Side-chain changes in an antibody Fv directed at a bacterial Big-1 domain-containing protein

The binder, an antibody Fv, covers a surface of a bacterial Big-1 domain-containing protein made up of a glycine-rich loop, part of a second loop and the neighbouring strands. All structures and binding outcomes here are computed predictions, with no affinity measurement behind them.

Target sequence: MVTVKVVWRDTGKPVKGSRVAIGFDGFTRGVTDSEYTDEDGEAHFDAEPGTGEVYVDGSTKHRGRISGRIVVYI

Starting design: VH: EVQLLESGPELVRLGASVKVSCKASGYTYTDDYSYWVKQSHGKSLEWIGYIDTYDDKTSYNQKFKGKATLTVDKSSSTAFMHLNSLTSEDSAVYYCARQLLPPDSGEKRIYWGQGTSVTVSS VL: DIVMTQAAPSVPVTPGESVSISCRSSKSLLNTVGINDLYWFLQRPGQSPQLLIYRGSNRQSGVPDRFSGSGSGTAFTLRISKVEAEDVGVYYCMQARGYPATFGGGTKLDVK

Predicted starting complex, target first:
């Protein structure tokens, strides 16, 4: 289970409706299907942890270890 | 230079178990995935599963759940695959593989062992 | 599971000629960021597999530029120009779009 929270950098407020996906580095892992952030700015993925990239609205917003809950800023 | 050395060939009886090892050398820093692959004679390759060596979490191809158990000994840089309740359909060459994952980004590199032949006799 | 099909079990070729190897998937491999989760491997006789092409068209470091990958969605091609005797072996496509990752049945390159 991986949760990505998207917030506005300038206000810290959650961003609803952003399209989020995760691209894991492992050869047997692809890019997740897109999930859209909810009222709390969160997108939830039924995925095992790993290194990779977090994409928000088509832009890379995080690279590194992806596990648990990650906050990304736009 | 990264090298993966698998344990030698195994001739085992129906219903027995076998444990295949895969020792890595040539690198000292690991944040990687340790994979196992099955290749039956004259057939294609099948991913068995992997273990994330950072936290020892495993992920299995559903076909191999209950058949294979993957572990790793980080102190010896050795990955293990245990196969239980062997049948003739388990006779195959088994490859270990490792993907080294730089934290920033990079080309996906995968290194392979030489293969371990497992023959299940009746 | 996503089924990967390599319709040709073998392809004959004369050294110096070019060859194309086809691969099709039962489901689109184009992911949500516009990348095809499609890989090509070579297994030379008596050897372990080696990665040639990752994410549809990217050559792995050390792979000669006579190898090129193309295609998108459900249909993919590996092209080998100016085939050399050392290119003999079985070529596998593999998808990583759906879990578990799966390989095609392989295409043997039969170098005369």
């Amino acid at each position: 289970m991986v949760t990505v929270k998207v917030v506005w950098r300038d206000t810290g407020k959650p961003v609803k409706g952003s399209r989020v996906a995760i691209g894991f580095d492992g050869f047997t892992r692809g890019v997740t299907d897109s999930e859209y952030t909810d009222e709390d700015g969160e997108a939830h993925f039924d995925a095992e942890p790993g290194t990779g990239e977090v994409y928000v609205d088509g832009s890379t917003k995080h690279r590194g270890r992806i596990s648990g809950r990650i906050v990304v800023y736009i | 230079e990264v090298q993966l050395l698998e344990s030698g060939p195994e001739l085992v009886r129906l219903g027995a178990s076998v444990k295949v090892s895969c020792k890595a050398s040539g690198y000292t820093y690991t944040d990687d995935y340790s994979y196992w692959v099955k290749q039956s004679h004259g057939k294609s390759l099948e991913w068995i599963g992997y273990i994330d060596t950072y936290d020892d979490k495993t992920s299995y191809n559903q076909k191999f759940k209950g058949k294979a158990t993957l572990t790793v000994d980080k102190s010896s840089s050795t990955a293990f695959m245990h196969l239980n309740s062997l049948t003739s359909e388990d006779s195959a060459v088994y490859y270990c593989a490792r993907q080294l994952l730089p934290p920033d980004s990079g080309e996906k590199r995968i290194y392979w062992g030489q293969g371990t032949s497992v023959t299940v006799s009746s | 599971d996503i089924v990967m099909t390599q319709a040709a079990p073998s392809v004959p070729v004369t050294p110096g000629e070019s060859v194309s190897i086809s691969c099709r998937s039962s489901k689109s491999l184009l992911n949500t960021v516009g990348i095809n989760d499609l890989y090509w491997f070579l297994q030379r006789p008596g050897q372990s597999p080696q990665l040639l092409i990752y994410r549809g068209s990217n050559r792995q470091s050390g792979v000669p530029d006579r190898f090129s990958g193309s295609g998108s969605g459900t249909a993919f091609t590996l092209r080998i120009s100016k085939v050399e005797a050392e290119d003999v072996g079985v070529y596998y496509c593999m998808q990583a779009r759906g879990y578990p990752a799966t390989f095609g049945g392989g295409t043997k390159l039969d170098v005369k």

Binder residues carry the prefix H: for the heavy chain or L: for the light chain, and target residues carry none. Numbering runs sequentially along each chain and follows no antibody scheme.

1. H:D104Q replaces a CDR-H3 aspartate that has no lasting contact with the target. The change leaves the predicted hold of the binder tighter than in the starting design, and it is carried forward. The glutamine makes no lasting contact either, so contacts do not explain the gain, although losing a negative charge may help against an acidic target.

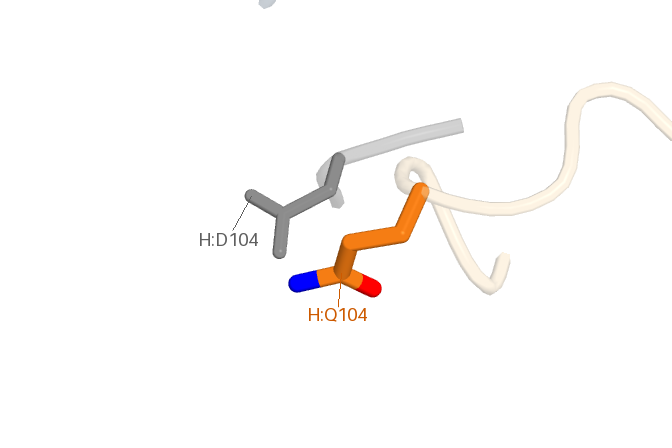
H:D104Q, with the old binder laid onto the new pose, the old side chain gray and the new one orange; target residues, blue in close-ups, are too distant to be drawn. In every panel, a dashed line is a polar contact in that particular model; some don't hold up in repeat predictions, and the text doesn't count them.

2. H:K57Q/H:K108I replaces two lysines: H:Lys57 in CDR-H2 grazes Pro49, while H:Lys108 in CDR-H3 lies against Phe27 and hydrogen-bonds to the Asp25 backbone. This variant is predicted to bind the target better than the best design so far, and both changes are kept. H:Gln57 rests on Glu48, and H:Ile108 retains the Phe27 contact without the hydrogen bond. H:Tyr33 gives up its bonds to Thr51, and both it and H:Tyr50 now hydrogen-bond to Arg29. A nonpolar neighbour may suit Phe27, and removing lysines may ease the approach of Arg29, but neither change can be credited alone.

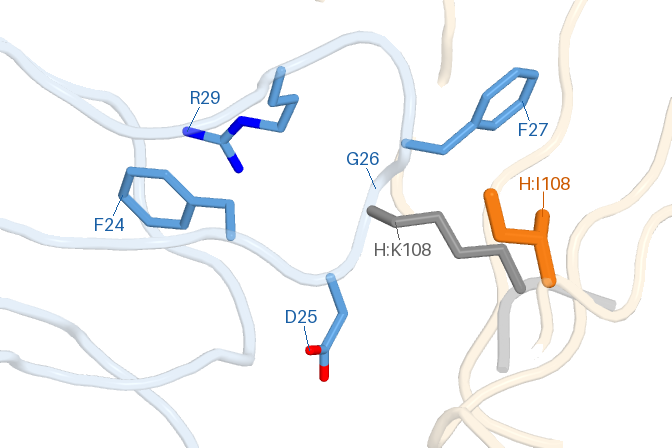
H:K108I beside target residues Phe24, Asp25, Gly26, Phe27 and Arg29.

3. L:V33F enlarges a CDR-L1 valine that touches Tyr55. For this variant, predicted binding deteriorates sharply relative to the best design so far, so valine stays. The phenylalanine reaches Ala21 and Val31 as well as Tyr55, while L:Asn31 loses its contact with Val31. The ring may crowd the fit of CDR-L1 even as it touches more of the target.

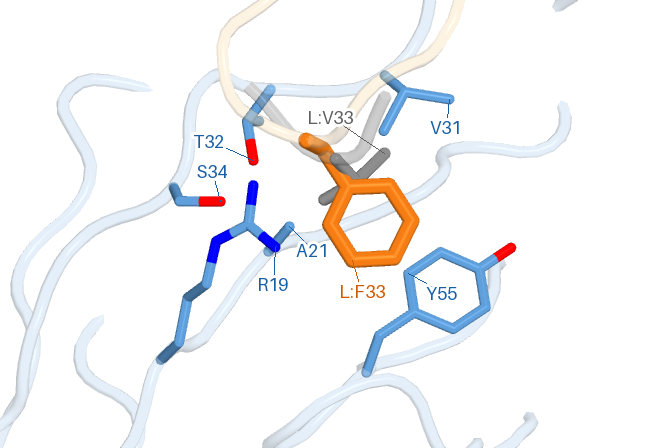
L:V33F, with the old binder laid onto the new pose, near target residues including Ala21, Val31 and Tyr55.

4. H:Y33A removes a CDR-H1 ring that lies against Gly26 and Arg29 and hydrogen-bonds to the latter. The change leaves the modelled hold far looser than in the best design so far and is dropped. Alanine makes no persistent contact, and among other shifts L:Thr32 loses its backbone hydrogen bond to Arg19. A methyl group is presumably too short to support the target loop as tyrosine does.

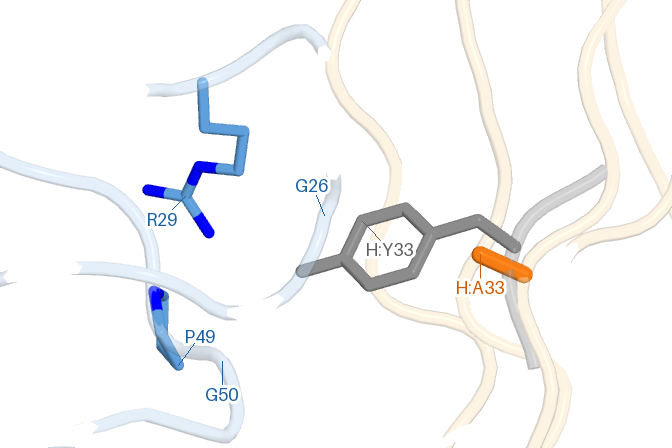
H:Y33A with target residues Gly26, Arg29, Pro49 and Gly50.

5. H:Y35D puts an acid in place of a CDR-H1 tyrosine that contacts Phe27 and Thr28. The variant is expected to bind worse than the best design so far and is not kept. Aspartate still touches Phe27 and forms a hydrogen bond to Thr28, but H:Trp47 and H:Ile108 lose Phe27 while H:Ala97 gains it. The new bond likely fails to repay the cost of a smaller, charged group beside a hydrophobic ring.

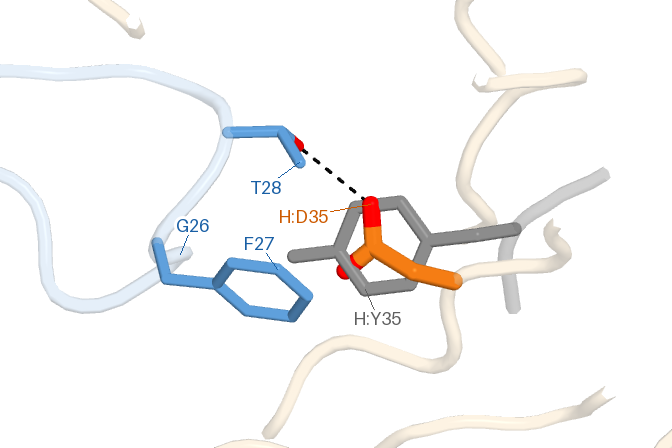
H:Y35D with target residues Gly26, Phe27 and Thr28.

6. H:Y33W/H:Q57Y exchanges the tyrosine that engages Gly26 and Arg29, together with the glutamine resting on Glu48. Modelled binding deteriorates greatly against the best design so far, and neither change is retained. H:Tyr57 adds a hydrogen bond to Glu48, but H:Trp33 sits against Asp25 and Gly26, and neither it nor H:Tyr50 holds Arg29. Release of that arginine is a plausible cause, though the effects of the two changes cannot be separated.

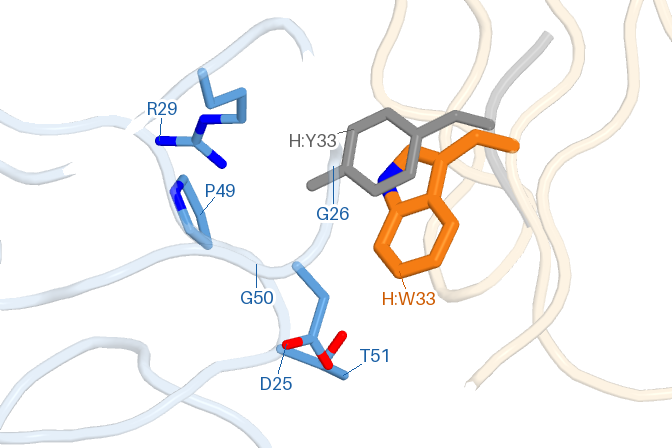
H:Y33W among target residues including Asp25, Gly26, Arg29 and Thr51.

7. H:Y35M substitutes a flexible, nonpolar chain for the ring touching Phe27 and Thr28. It leaves the computed hold much looser than in the best design so far, so tyrosine remains. Methionine only brushes Thr28 and no longer contacts Phe27, and gains elsewhere, including a salt bridge from H:Asp31 to Arg65, do not compensate. Hydrophobic character alone seems insufficient here without the shape of tyrosine.

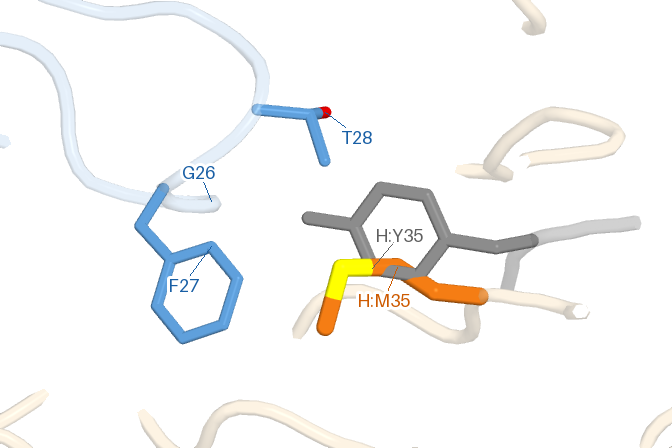
H:Y35M next to target residues Gly26, Phe27 and Thr28.

8. H:L101F replaces a CDR-H3 leucine that leans on Asp25. This variant is predicted to bind far worse than the best design so far and is set aside. Phenylalanine keeps the Asp25 contact, and both it and H:Gln99 now touch Gly26. These contacts do not account for the loss; a rigid ring may simply be hard to accommodate so near the target backbone.

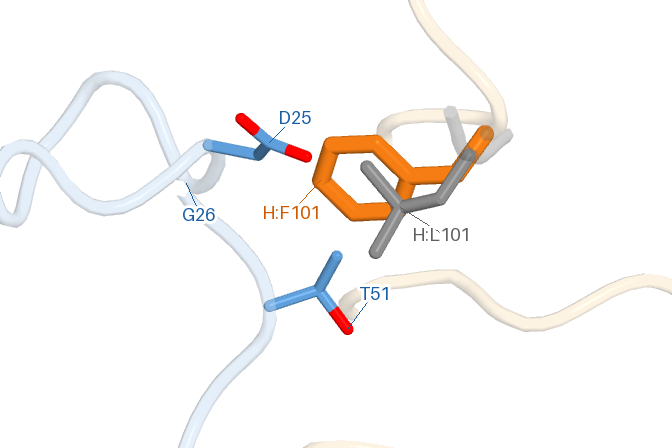
H:L101F with target residues Asp25, Gly26 and Thr51.

9. H:Y50L changes a CDR-H2 tyrosine that lies along Arg29 and hydrogen-bonds to it. For this variant, binding is expected to deteriorate steeply from the best design so far, and the change is discarded. Leucine still touches Arg29 but offers no hydrogen bond, and H:Tyr33 lets go of the arginine altogether. This suggests that the two tyrosines position Arg29 together.

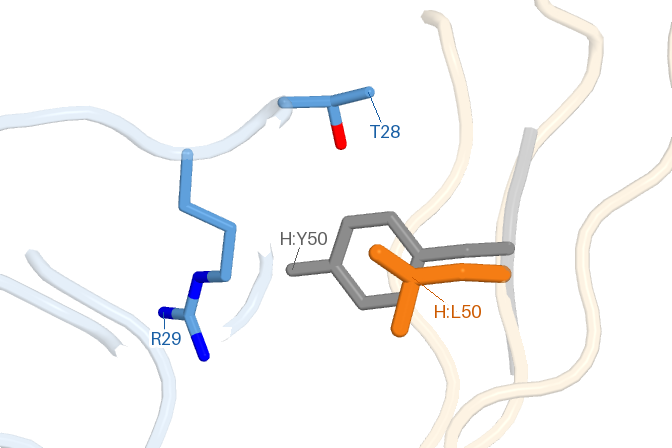
H:Y50L with target residues Thr28 and Arg29.

10. H:G106P places proline at a CDR-H3 glycine that has no stable contact with the target. The predicted hold is left far looser than in the best design so far, and glycine stays. Proline makes no stable contact either, and an added touch between H:Gln99 and Gly26 does not explain the result. Because proline restricts backbone angles that glycine allows, the loop may be strained.

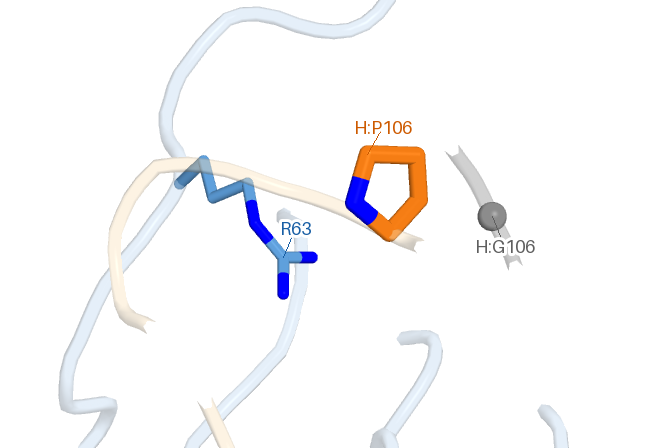
H:G106P, with the old binder laid onto the new pose, near target residue Arg63.

11. H:I110L swaps a CDR-H3 isoleucine in contact with Phe27 for its isomer. The variant is predicted to bind better than the best design so far, and the change is carried forward. Leucine touches the same residue, so the contacts alone offer no explanation. Moving the branch point away from the backbone may let the side chain fit the ring more comfortably.

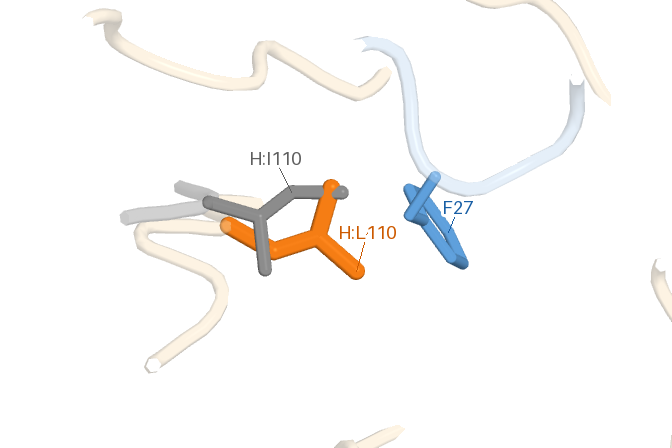
H:I110L beside target residue Phe27.

12. H:Y50V puts a short, branched side chain in place of the tyrosine that flanks and hydrogen-bonds to Arg29. Computed binding deteriorates severely compared with the best design so far, and the change is dropped. Valine has no sustained target contact, H:Tyr33 turns from Arg29 to the Thr51 backbone, and H:Tyr35 loses a hydrogen bond to the Phe27 backbone. As with leucine, the disturbance appears to spread to neighbouring residues once Arg29 loses its partner.

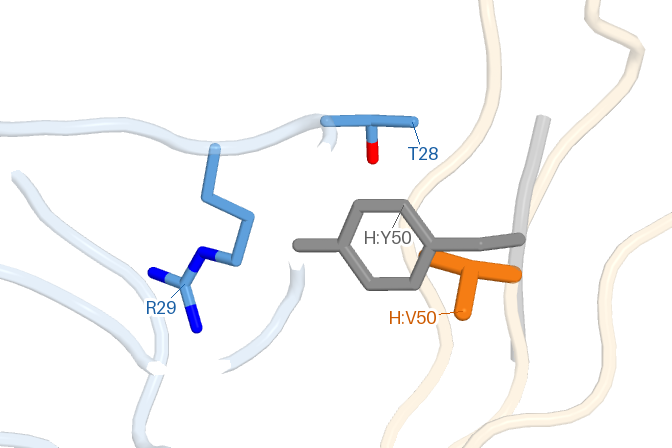
H:Y50V near target residues Thr28 and Arg29.

13. H:Y35H introduces a smaller ring where tyrosine touches Phe27 and Thr28 and, in the best design so far, hydrogen-bonds to the Phe27 backbone. The change leaves the modelled hold much looser and is not kept. Histidine touches both residues but lacks the hydrogen bond, and H:Trp47 and H:Ile108 lose Phe27. Taken with aspartate and methionine, this suggests that the position needs the full size and reach of tyrosine.

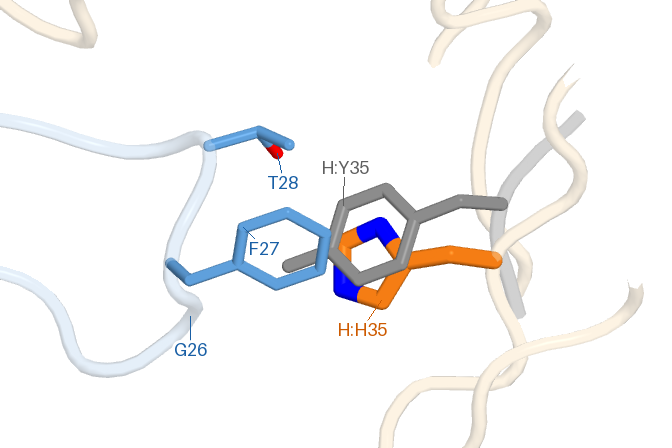
H:Y35H beside target residues Gly26, Phe27 and Thr28.

14. L:T32Q lengthens a CDR-L1 residue whose backbone hydrogen-bonds to Arg19. The variant is expected to bind about as well as the best design so far, and threonine is retained. Glutamine preserves the backbone bond, touches Ala21, Asp33 and Ser34, and hydrogen-bonds to Ser34. These additions may only balance the cost of ordering a flexible polar side chain and stripping away its water.

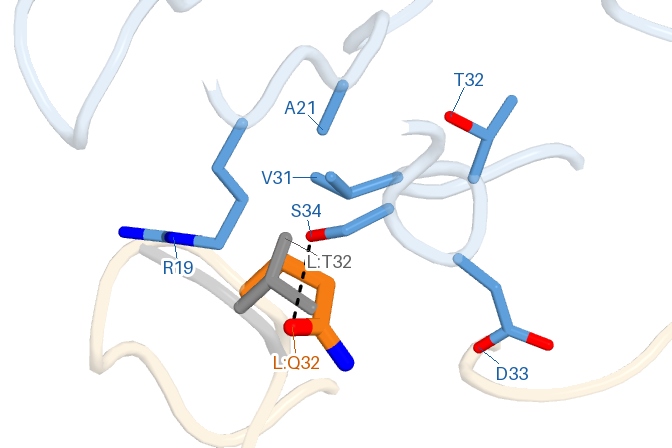
L:T32Q among target residues including Arg19, Ala21, Asp33 and Ser34.

15. H:Y50Q substitutes an amide for the phenol that rests against Arg29 and hydrogen-bonds to it. For this variant, predicted binding deteriorates greatly relative to the best design so far, so tyrosine stays. Glutamine touches Arg29 but directs its hydrogen bond to Thr28, and H:Tyr33 no longer lies against the arginine. Like leucine and valine, it seems unable to replace a ring and hydroxyl acting together on Arg29.

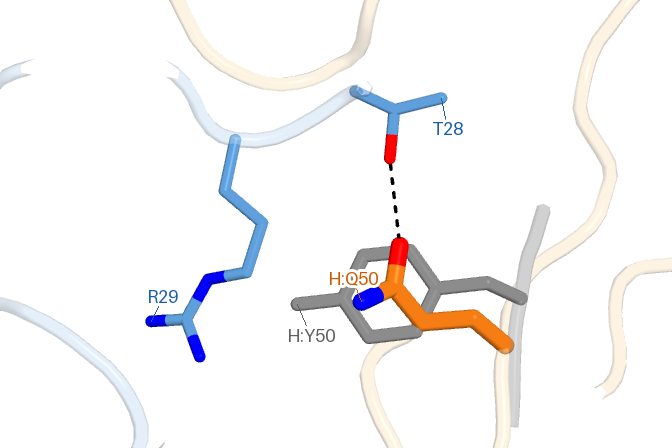
H:Y50Q next to target residues Thr28 and Arg29.

The best design overall is design 11, which carries H:K57Q/H:D104Q/H:K108I/H:I110L. It is predicted to bind far better than the starting design, and its interface is modelled with confidence.

Final design: VH: EVQLLESGPELVRLGASVKVSCKASGYTYTDDYSYWVKQSHGKSLEWIGYIDTYDDQTSYNQKFKGKATLTVDKSSSTAFMHLNSLTSEDSAVYYCARQLLPPQSGEIRLYWGQGTSVTVSS VL: DIVMTQAAPSVPVTPGESVSISCRSSKSLLNTVGINDLYWFLQRPGQSPQLLIYRGSNRQSGVPDRFSGSGSGTAFTLRISKVEAEDVGVYYCMQARGYPATFGGGTKLDVK

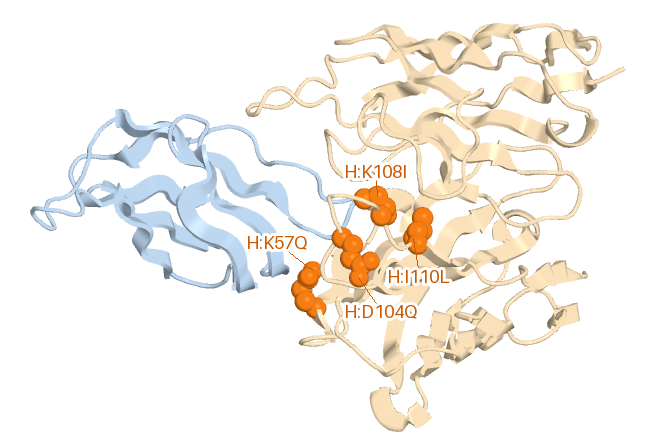
The whole final complex, with the target pale blue, the binder pale orange and the side chains changed by H:K57Q/H:D104Q/H:K108I/H:I110L as orange spheres.

The predictions favor a binder that encloses the target loop from Asp25 to Arg29. Phe27 sits in a largely nonpolar pocket between the chains, lined by H:Tyr35, H:Trp47, H:Ile108, H:Leu110, L:Tyr39, L:Phe41 and L:Met94, with leucine preferred to isoleucine at H:110. H:Tyr35 and H:Gln99 hydrogen-bond to the loop backbone, and Arg29 is best served by the rings and hydroxyls of H:Tyr33 and H:Tyr50. Salt bridges from H:Asp52 and H:Asp55 to Arg65, and from L:Arg97 to Asp33, border this core, although no design tests them. Glutamine is favored over aspartate at H:104, while H:Gln57 and H:Ile108 are supported only as a pair.

The predictions argue against replacing the tyrosines at H:33, H:35 and H:50, enlarging H:Leu101 or L:Val33 to phenylalanine, or stiffening H:Gly106 with proline. Extra contacts at the rim do not by themselves improve predicted binding, which appears to depend more on a close fit around Phe27 and Arg29.